Target, a phosphotyrosine protein phosphatase I domain-containing protein from an Alphaproteobacteria bacterium: MSHPRILFLCDRNAVRSPMAAALAGHGAASAGLMPDDAVDPFAVGCLLENGIDISAHTPHHVTPDTITPDTVVISLTLGAFGEARIWKQDRGFELEFWDLPEVPAHDQPRDMIMDGYRAIREALKAHIRNRFGK

Starting design, a 75-residue helical minibinder: MPTPRDVREEVLKLLAKMFNPDDYEEYEENAEEIEEKILKIVKEKFGEDEKFIEYAKKTLKAGPDILKERKKLKQ

Predicted complex (target, then binder):
Amino acid sequence: MSHPRILFLCDRNAVRSPMAAALAGHGAASAGLMPDDAVDPFAVGCLLENGIDISAHTPHHVTPDTITPDTVVISLTLGAFGEARIWKQDRGFELEFWDLPEVPAHDQPRDMIMDGYRAIREALKAHIRNRFGK
Amino acid sequence: MPTPRDVREEVLKLLAKMFNPDDYEEYEENAEEIEEKILKIVKEKFGEDEKFIEYAKKTLKAGPDILKERKKLKQ
């Protein structure tokens, strides 16, 4: 991704930002501050319910030096928002913060875990509709 | 060199052989035994890397939903 118009940013790039990019479409990208080794299997299952397959996603580091002024950076955690604010000073991109439910802990029944991921998915869909009109 | 994706897909392959994803109650009755068998195979095939084992466990927990949805997409 050499020139995305939308960049979703979270901490680990394993749940929130890859889900957001896939739901938004239109070449949206995602990245993380401290990426995990692999995409979260519950996020994979959650989006498959909507016919969207993110199983090939590999979490990766954000590269702030490559963000262009015509990119909208959408931070999905307060930590990512704080870091991106620093980069915005030099890079000139637009920056937003979208508040989302927390990623659920995995020490609970699988149905409760999956419901937590569904809540994130639905919050993302609502944000995307409000911001981009669908 | 194996990747986390290789681990996930092997876990899902093994899980699909051991139950029908459309019958969650059957899975629940046997889940602990199925998961123990699959984790043993993962350790034999991919080694004792703690990150692979942890990822396999996460995959096993999400696996019934993944398999159910993948089956629908093949229809």

The site spans the target's D37–V39 loop, the helix carrying P41, F42, L48 and E49, the stretch around S55, and the region from H106 to M114. Binder helix 3 makes most of the contacts, flanked by helices 1 and 2. All structures and binding outcomes here come from computation, not experiment. Each variant adds mutations to the incumbent, the best binder so far, and is compared with it.

## Variant 1: P4->F and E69->A

P4, in helix 1, rests on target D37 and A38. E69, in helix 3, lies against target L48 and E49. The variant is a better predicted binder and becomes the incumbent.

F4 and A69 keep the same neighbors, and binder E28 gains a salt bridge to target R110. Removing a negative charge beside E49 plausibly relieves repulsion, though either mutation could be responsible.

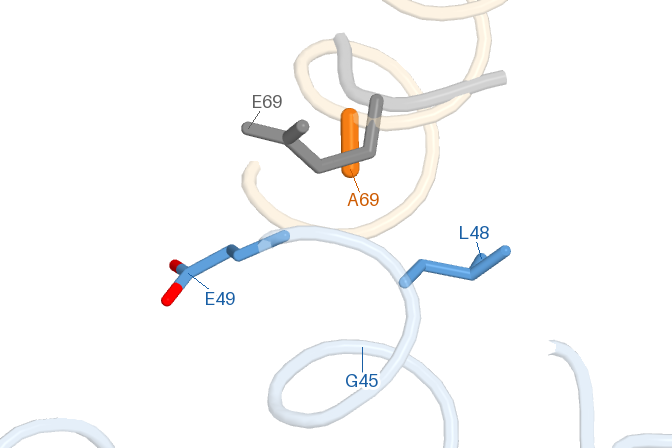
E69->A with target G45, L48 and E49; in the close-ups, old side chains are gray, new ones orange and target residues blue. These views use one predicted model apiece and draw its polar contacts as dashes; the text counts only contacts that most of the models share.

## Variant 2: R8->T and A62->Y

R8, in helix 1, hydrogen-bonds to the backbone of target S55. A62, in helix 3, sits against target P41 and F42. The variant scores far below the incumbent and is dropped.

No reliable bound arrangement emerges. Threonine may be too short to reach S55, and tyrosine may not fit the space that alanine fills.

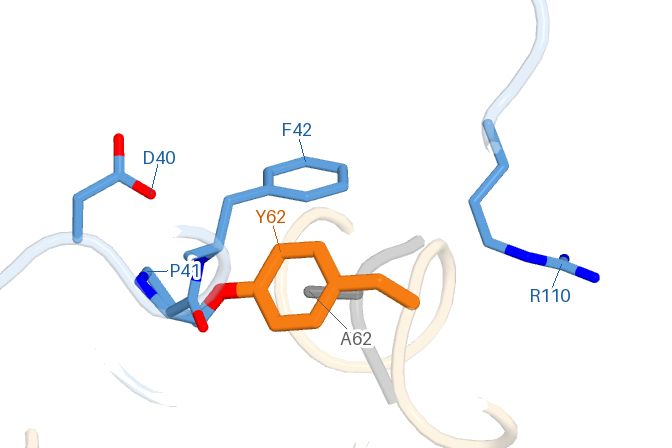
A62->Y with target D40, P41, F42 and R110.

## Variant 3: F4->H and K61->S

F4 touches target D37 and A38. K61, in helix 3, contacts target F42 and I113 and hydrogen-bonds to the backbone of H106 and Q108. The pair is predicted to be neutral, so the incumbent stays.

H4 keeps both contacts. S61 retains F42 and loses lysine's other partners, but makes a backbone hydrogen bond with target R110. Binder K58 gains target F42 and a salt bridge to D40, which may offset the losses.

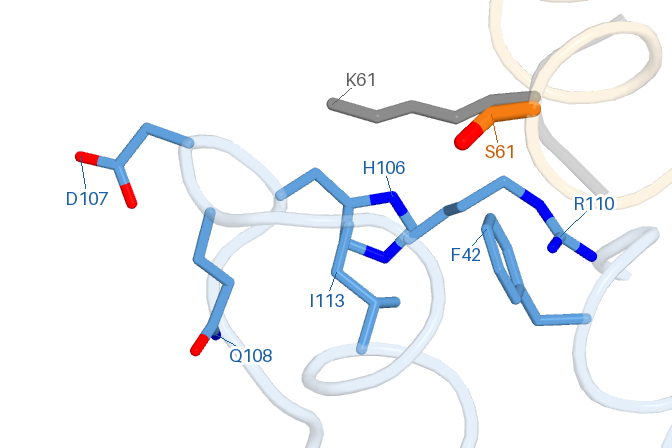
K61->S with target F42, H106, Q108, R110 and I113.

## Variant 4: Y55->H and A69->R

Binder Y55, in helix 3, lies on target A38 and P41 and hydrogen-bonds to the V39 backbone. A69 touches target L48 and E49. The combination is computed to be strongly unfavorable and is discarded.

H55 keeps the packing without the hydrogen bond. R69 forms a salt bridge with E49 but also comes near the target's positive R118. The lost bond, the new repulsion or both may outweigh that salt bridge.

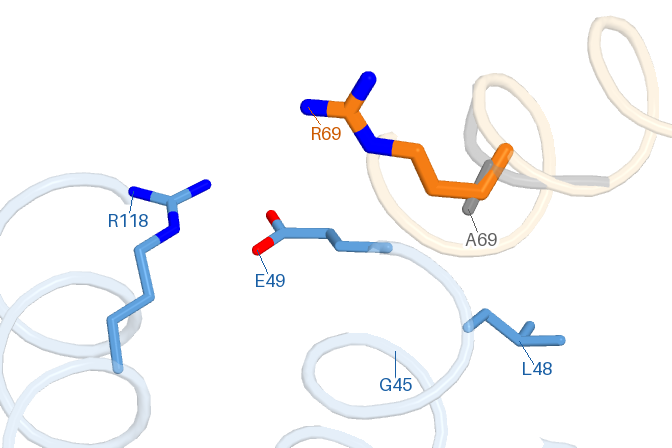
A69->R with target G45, L48, E49 and R118.

## Variant 5: F4->Y and R5->M

In helix 1, F4 meets target D37 and A38, while R5 only grazes target A56. These mutations are predicted to be harmless but bring no gain, and neither is kept.

Y4 has the same partners as phenylalanine, and M5 settles against A56. This edge of the interface seems to need neither arginine's charge nor an added hydroxyl.

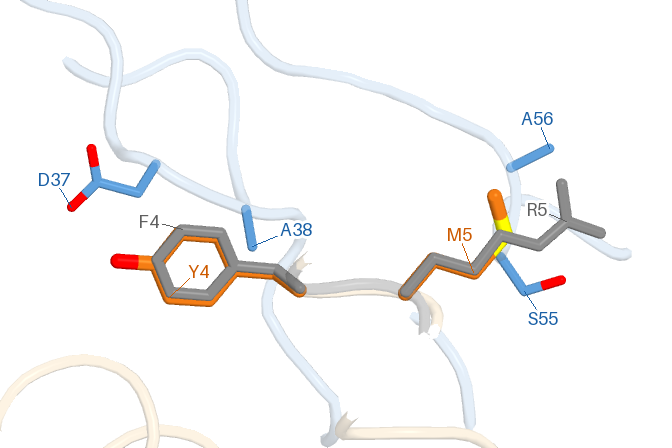
F4->Y and R5->M with target D37, A38, S55 and A56.

## Variant 6: Y27->F and K72->R

Y27, in helix 2, brushes target R110, and K72, in helix 3, has no consistent partner on the target. The variant scores about level with the incumbent, which remains in place.

F27 and R72 are just as peripheral, although binder A69 loses touch with target E49. Conservative swaps this far out probably have little to alter.

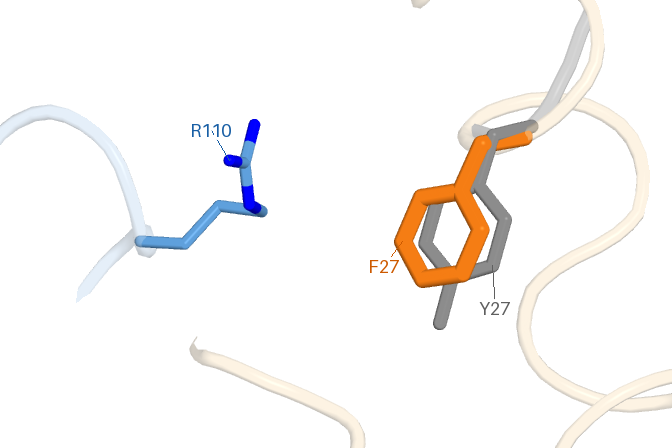
Y27->F with target R110.

## Variant 7: R8->D and P64->W

R8 reaches the backbone of target S55. P64, in helix 3, lies against target R110 in the starting model. The variant is a much poorer predicted binder and is set aside.

Its placement on the target is too uncertain to assign contacts. Aspartate cannot donate arginine's hydrogen bond, and tryptophan may crowd R110, but the two effects cannot be separated.

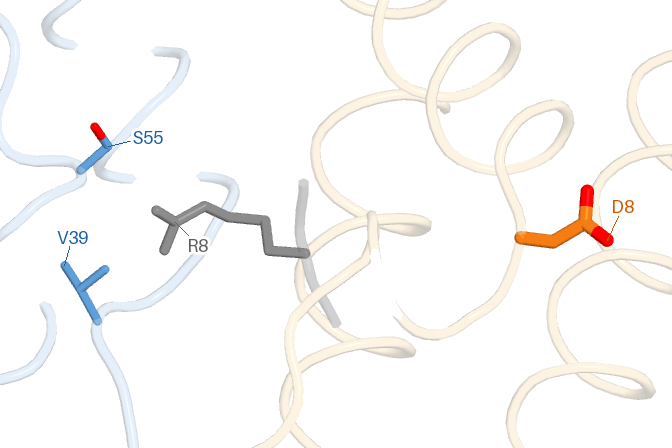
R8->D with target V39 and S55, the variant overlaid on the earlier design's pose.

## Variant 8: A62->E and P64->A

A62 faces target P41 and F42, and P64 is the proline that starts out beside target R110. Together the mutations are predicted to be highly deleterious, and the incumbent stands.

Again the model finds no dependable pose. Glutamate would press a larger, charged group onto a nonpolar patch, while losing proline could change the local shape of helix 3.

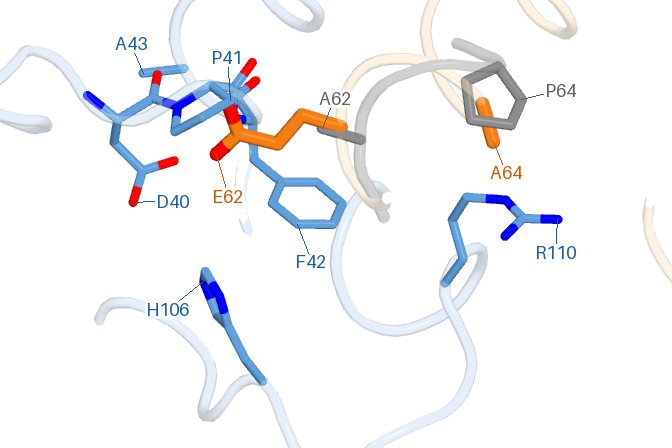
A62->E and P64->A with target D40, P41, F42 and R110, the variant overlaid on the earlier design's pose.

## Variant 9: K61->R and D65->F

K61 touches target F42 and I113 and bonds to the H106 and Q108 backbone. D65, one helical turn along, touches target M114 and lies near the acidic E49 and D111. The variant scores above the incumbent and replaces it, carrying P4->F and E69->A forward too.

R61 loses I113, keeps lysine's other contacts and adds a backbone hydrogen bond with R110. F65 nestles among target F42, R110, D111 and M114, and binder E35 gains a salt bridge to R110. Trading a repelled carboxylate for a well-packed ring is a likely explanation, but R61 may share the credit.

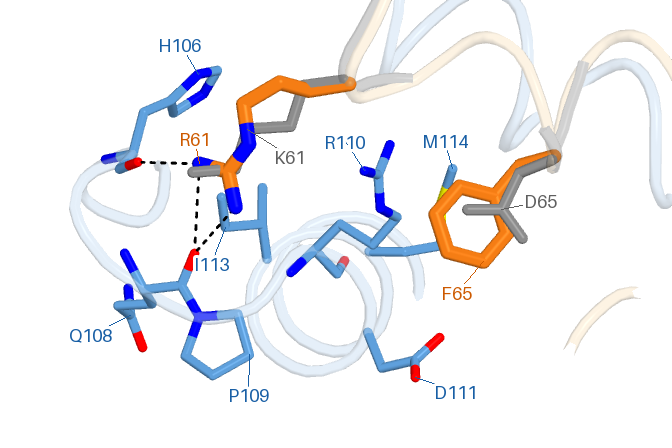
K61->R and D65->F with target H106, Q108, R110, D111, I113 and M114.

## Variant 10: F4->M and Y24->F

F4 covers target D37 and A38. Y24, in helix 2, now makes only glancing contact with target R110 and D111. The pair is computed to be neither favorable nor unfavorable and is not adopted.

M4 preserves both contacts, and F24 leans on R110. Position 4 evidently manages without a ring, and the hydroxyl at 24 appears dispensable.

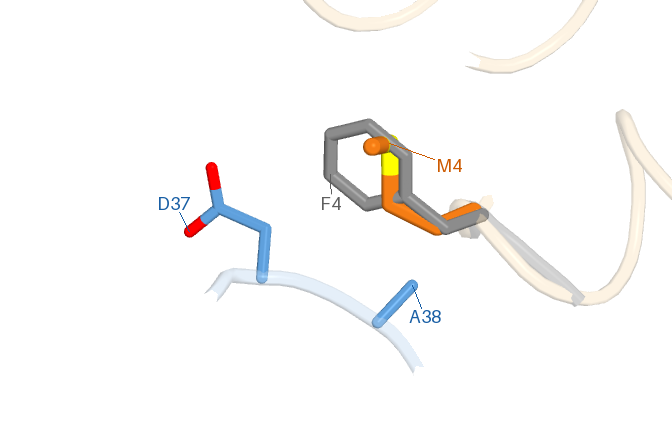
F4->M with target D37 and A38.

## Variant 11: F4->H and K51->R

F4 sits on target D37 and A38, and binder K51, in helix 3, forms a salt bridge with D37. The predicted effect is neutral, leaving the incumbent unchanged.

H4 again holds both contacts, while R51 only skims D37 and makes no salt bridge. That ion pair may be worth little, as is common where water competes for the charges.

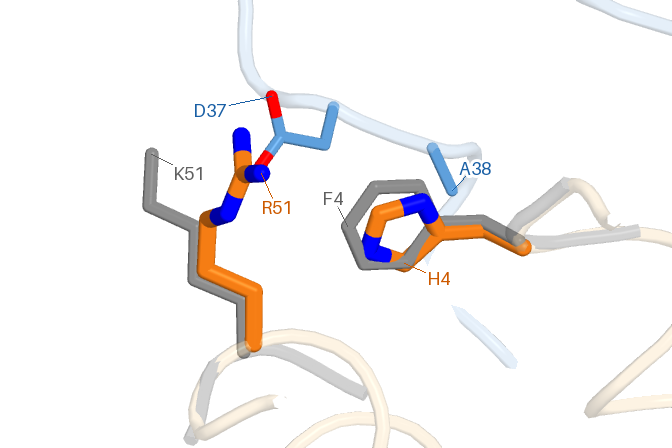
F4->H and K51->R with target D37 and A38.

## Variant 12: E28->I and L60->R

E28, in helix 2, forms a salt bridge with target R110. L60, in helix 3, makes a backbone hydrogen bond with the same residue. The mutations are predicted to be very harmful and are dropped.

I28 hardly reaches R110, R60 puts a positive charge next to it, and binder E35 loses its salt bridge as well. The likely cost is that attraction around R110 gives way to repulsion.

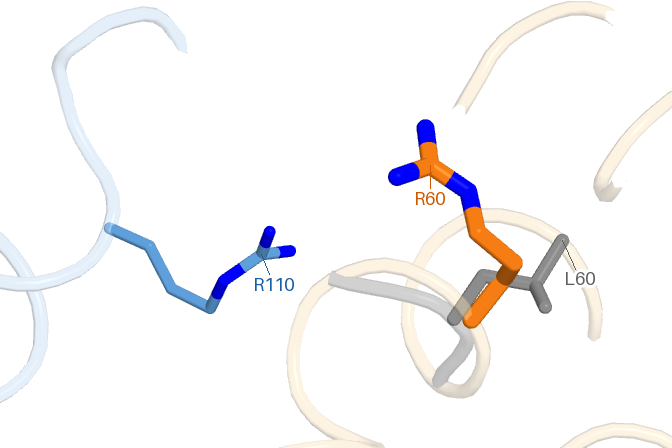
L60->R with target R110.

## Variant 13: K58->H and A62->L

K58, in helix 3, pairs with target D40 and lies across P41, F42 and H106. A62 also touches P41 and F42. The variant falls far below the incumbent in score and is discarded.

The complex cannot be modelled with confidence. Histidine lacks lysine's reach and steady charge. Leucine suits a nonpolar patch chemically, so any penalty at 62 probably reflects size.

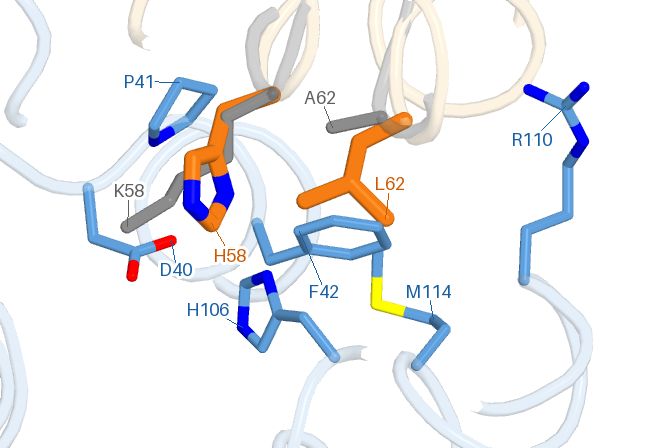
K58->H and A62->L with target D40, P41, F42 and H106, the variant overlaid on the earlier design's pose.

## Variant 14: Y55->F and I66->K

Binder Y55 hydrogen-bonds to the backbone of target V39 and rests on A38 and P41. I66, in helix 3, also touches P41. This is a far poorer predicted binder, and the incumbent is retained.

F55 keeps the packing but has no hydroxyl for V39. K66 leaves P41 for target V44 and L48, and binder T59 loses P41 too. Both the missing bond and a charge on nonpolar surface could contribute.

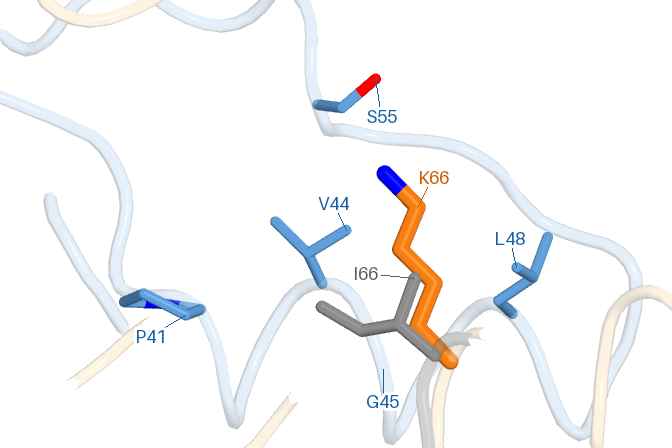
I66->K with target P41, V44, G45 and L48.

## Variant 15: F4->M and Y55->G

F4 contacts target D37 and A38, while binder Y55 spans target A38, V39 and P41. The pair is predicted to be deleterious and is not kept.

M4 touches only A38, G55 makes no lasting contact, and binder K58 and T59 lose some packing. Since F4->M is tolerated in variant 10, losing tyrosine is the likelier cause. The drop is smaller than in variants 4 and 14, suggesting that A69->R and I66->K add costs of their own.

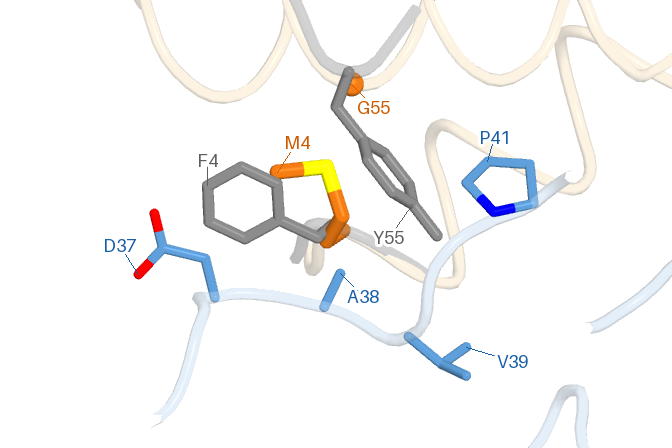
F4->M and Y55->G with target D37, A38, V39 and P41.

## Variant 16: A62->Q and L73->M

A62 abuts target P41 and F42, and L73, near the end of helix 3, touches target G51. The variant is computed to be very unfavorable and is set aside.

Q62 keeps both contacts and hydrogen-bonds to target R110, but binder E28 and E35 lose their salt bridges to it. M73 only brushes target L48 and G51. Extra bulk at 62 may disturb the arrangement around R110, although M73 cannot be excluded as a cause.

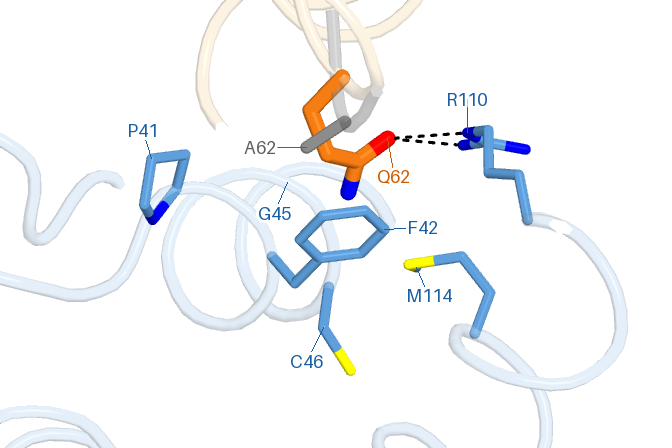
A62->Q with target P41, F42, R110 and M114.

## The resulting design

The best design is variant 9, carrying P4->F, K61->R, D65->F and E69->A. It is a better predicted binder than the start, with a confidently modelled interface.

Final sequence: MPTFRDVREEVLKLLAKMFNPDDYEEYEENAEEIEEKILKIVKEKFGEDEKFIEYAKKTLRAGPFILKARKKLKQ

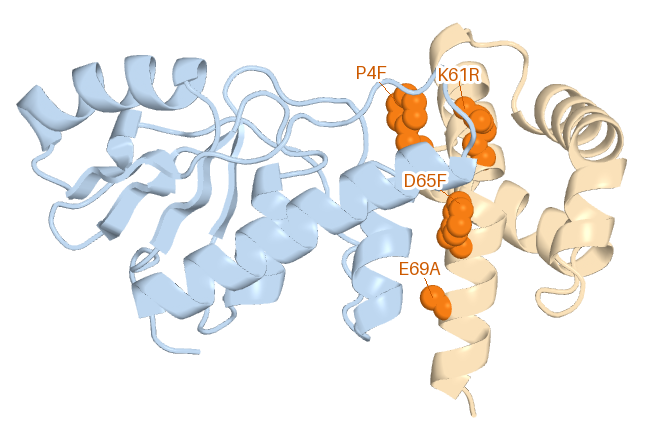
The whole final complex, with the target pale blue, the binder pale orange and side chains that differ from the start as orange spheres.

## What the target wants

The predictions favor a helix 3 fitted closely around target P41 and F42. That means tyrosine at binder position 55, with its hydroxyl on the V39 backbone, a small residue at 62, and nonpolar side chains such as F65 and I66. Small, uncharged A69 suits the surface by target L48 and E49.

Around this core, they favor keeping binder E28 and E35 by target R110, K58 by target D40, and R8 by target S55. Arginine at 61 reaches the target's H106 and Q108 backbone, though serine is tolerated in an earlier background. Binder positions 4, 5, 24, 27, 51 and 72 accept the substitutions tried.

The predictions argue against enlarging A62, replacing Y55, R8 or P64, putting acids at 65 or 69, and adding positive charge at 60, 66 or 69. Every mutation is tested in a pair, so these preferences are inferences, best supported where the pattern repeats, as at 55 and 62.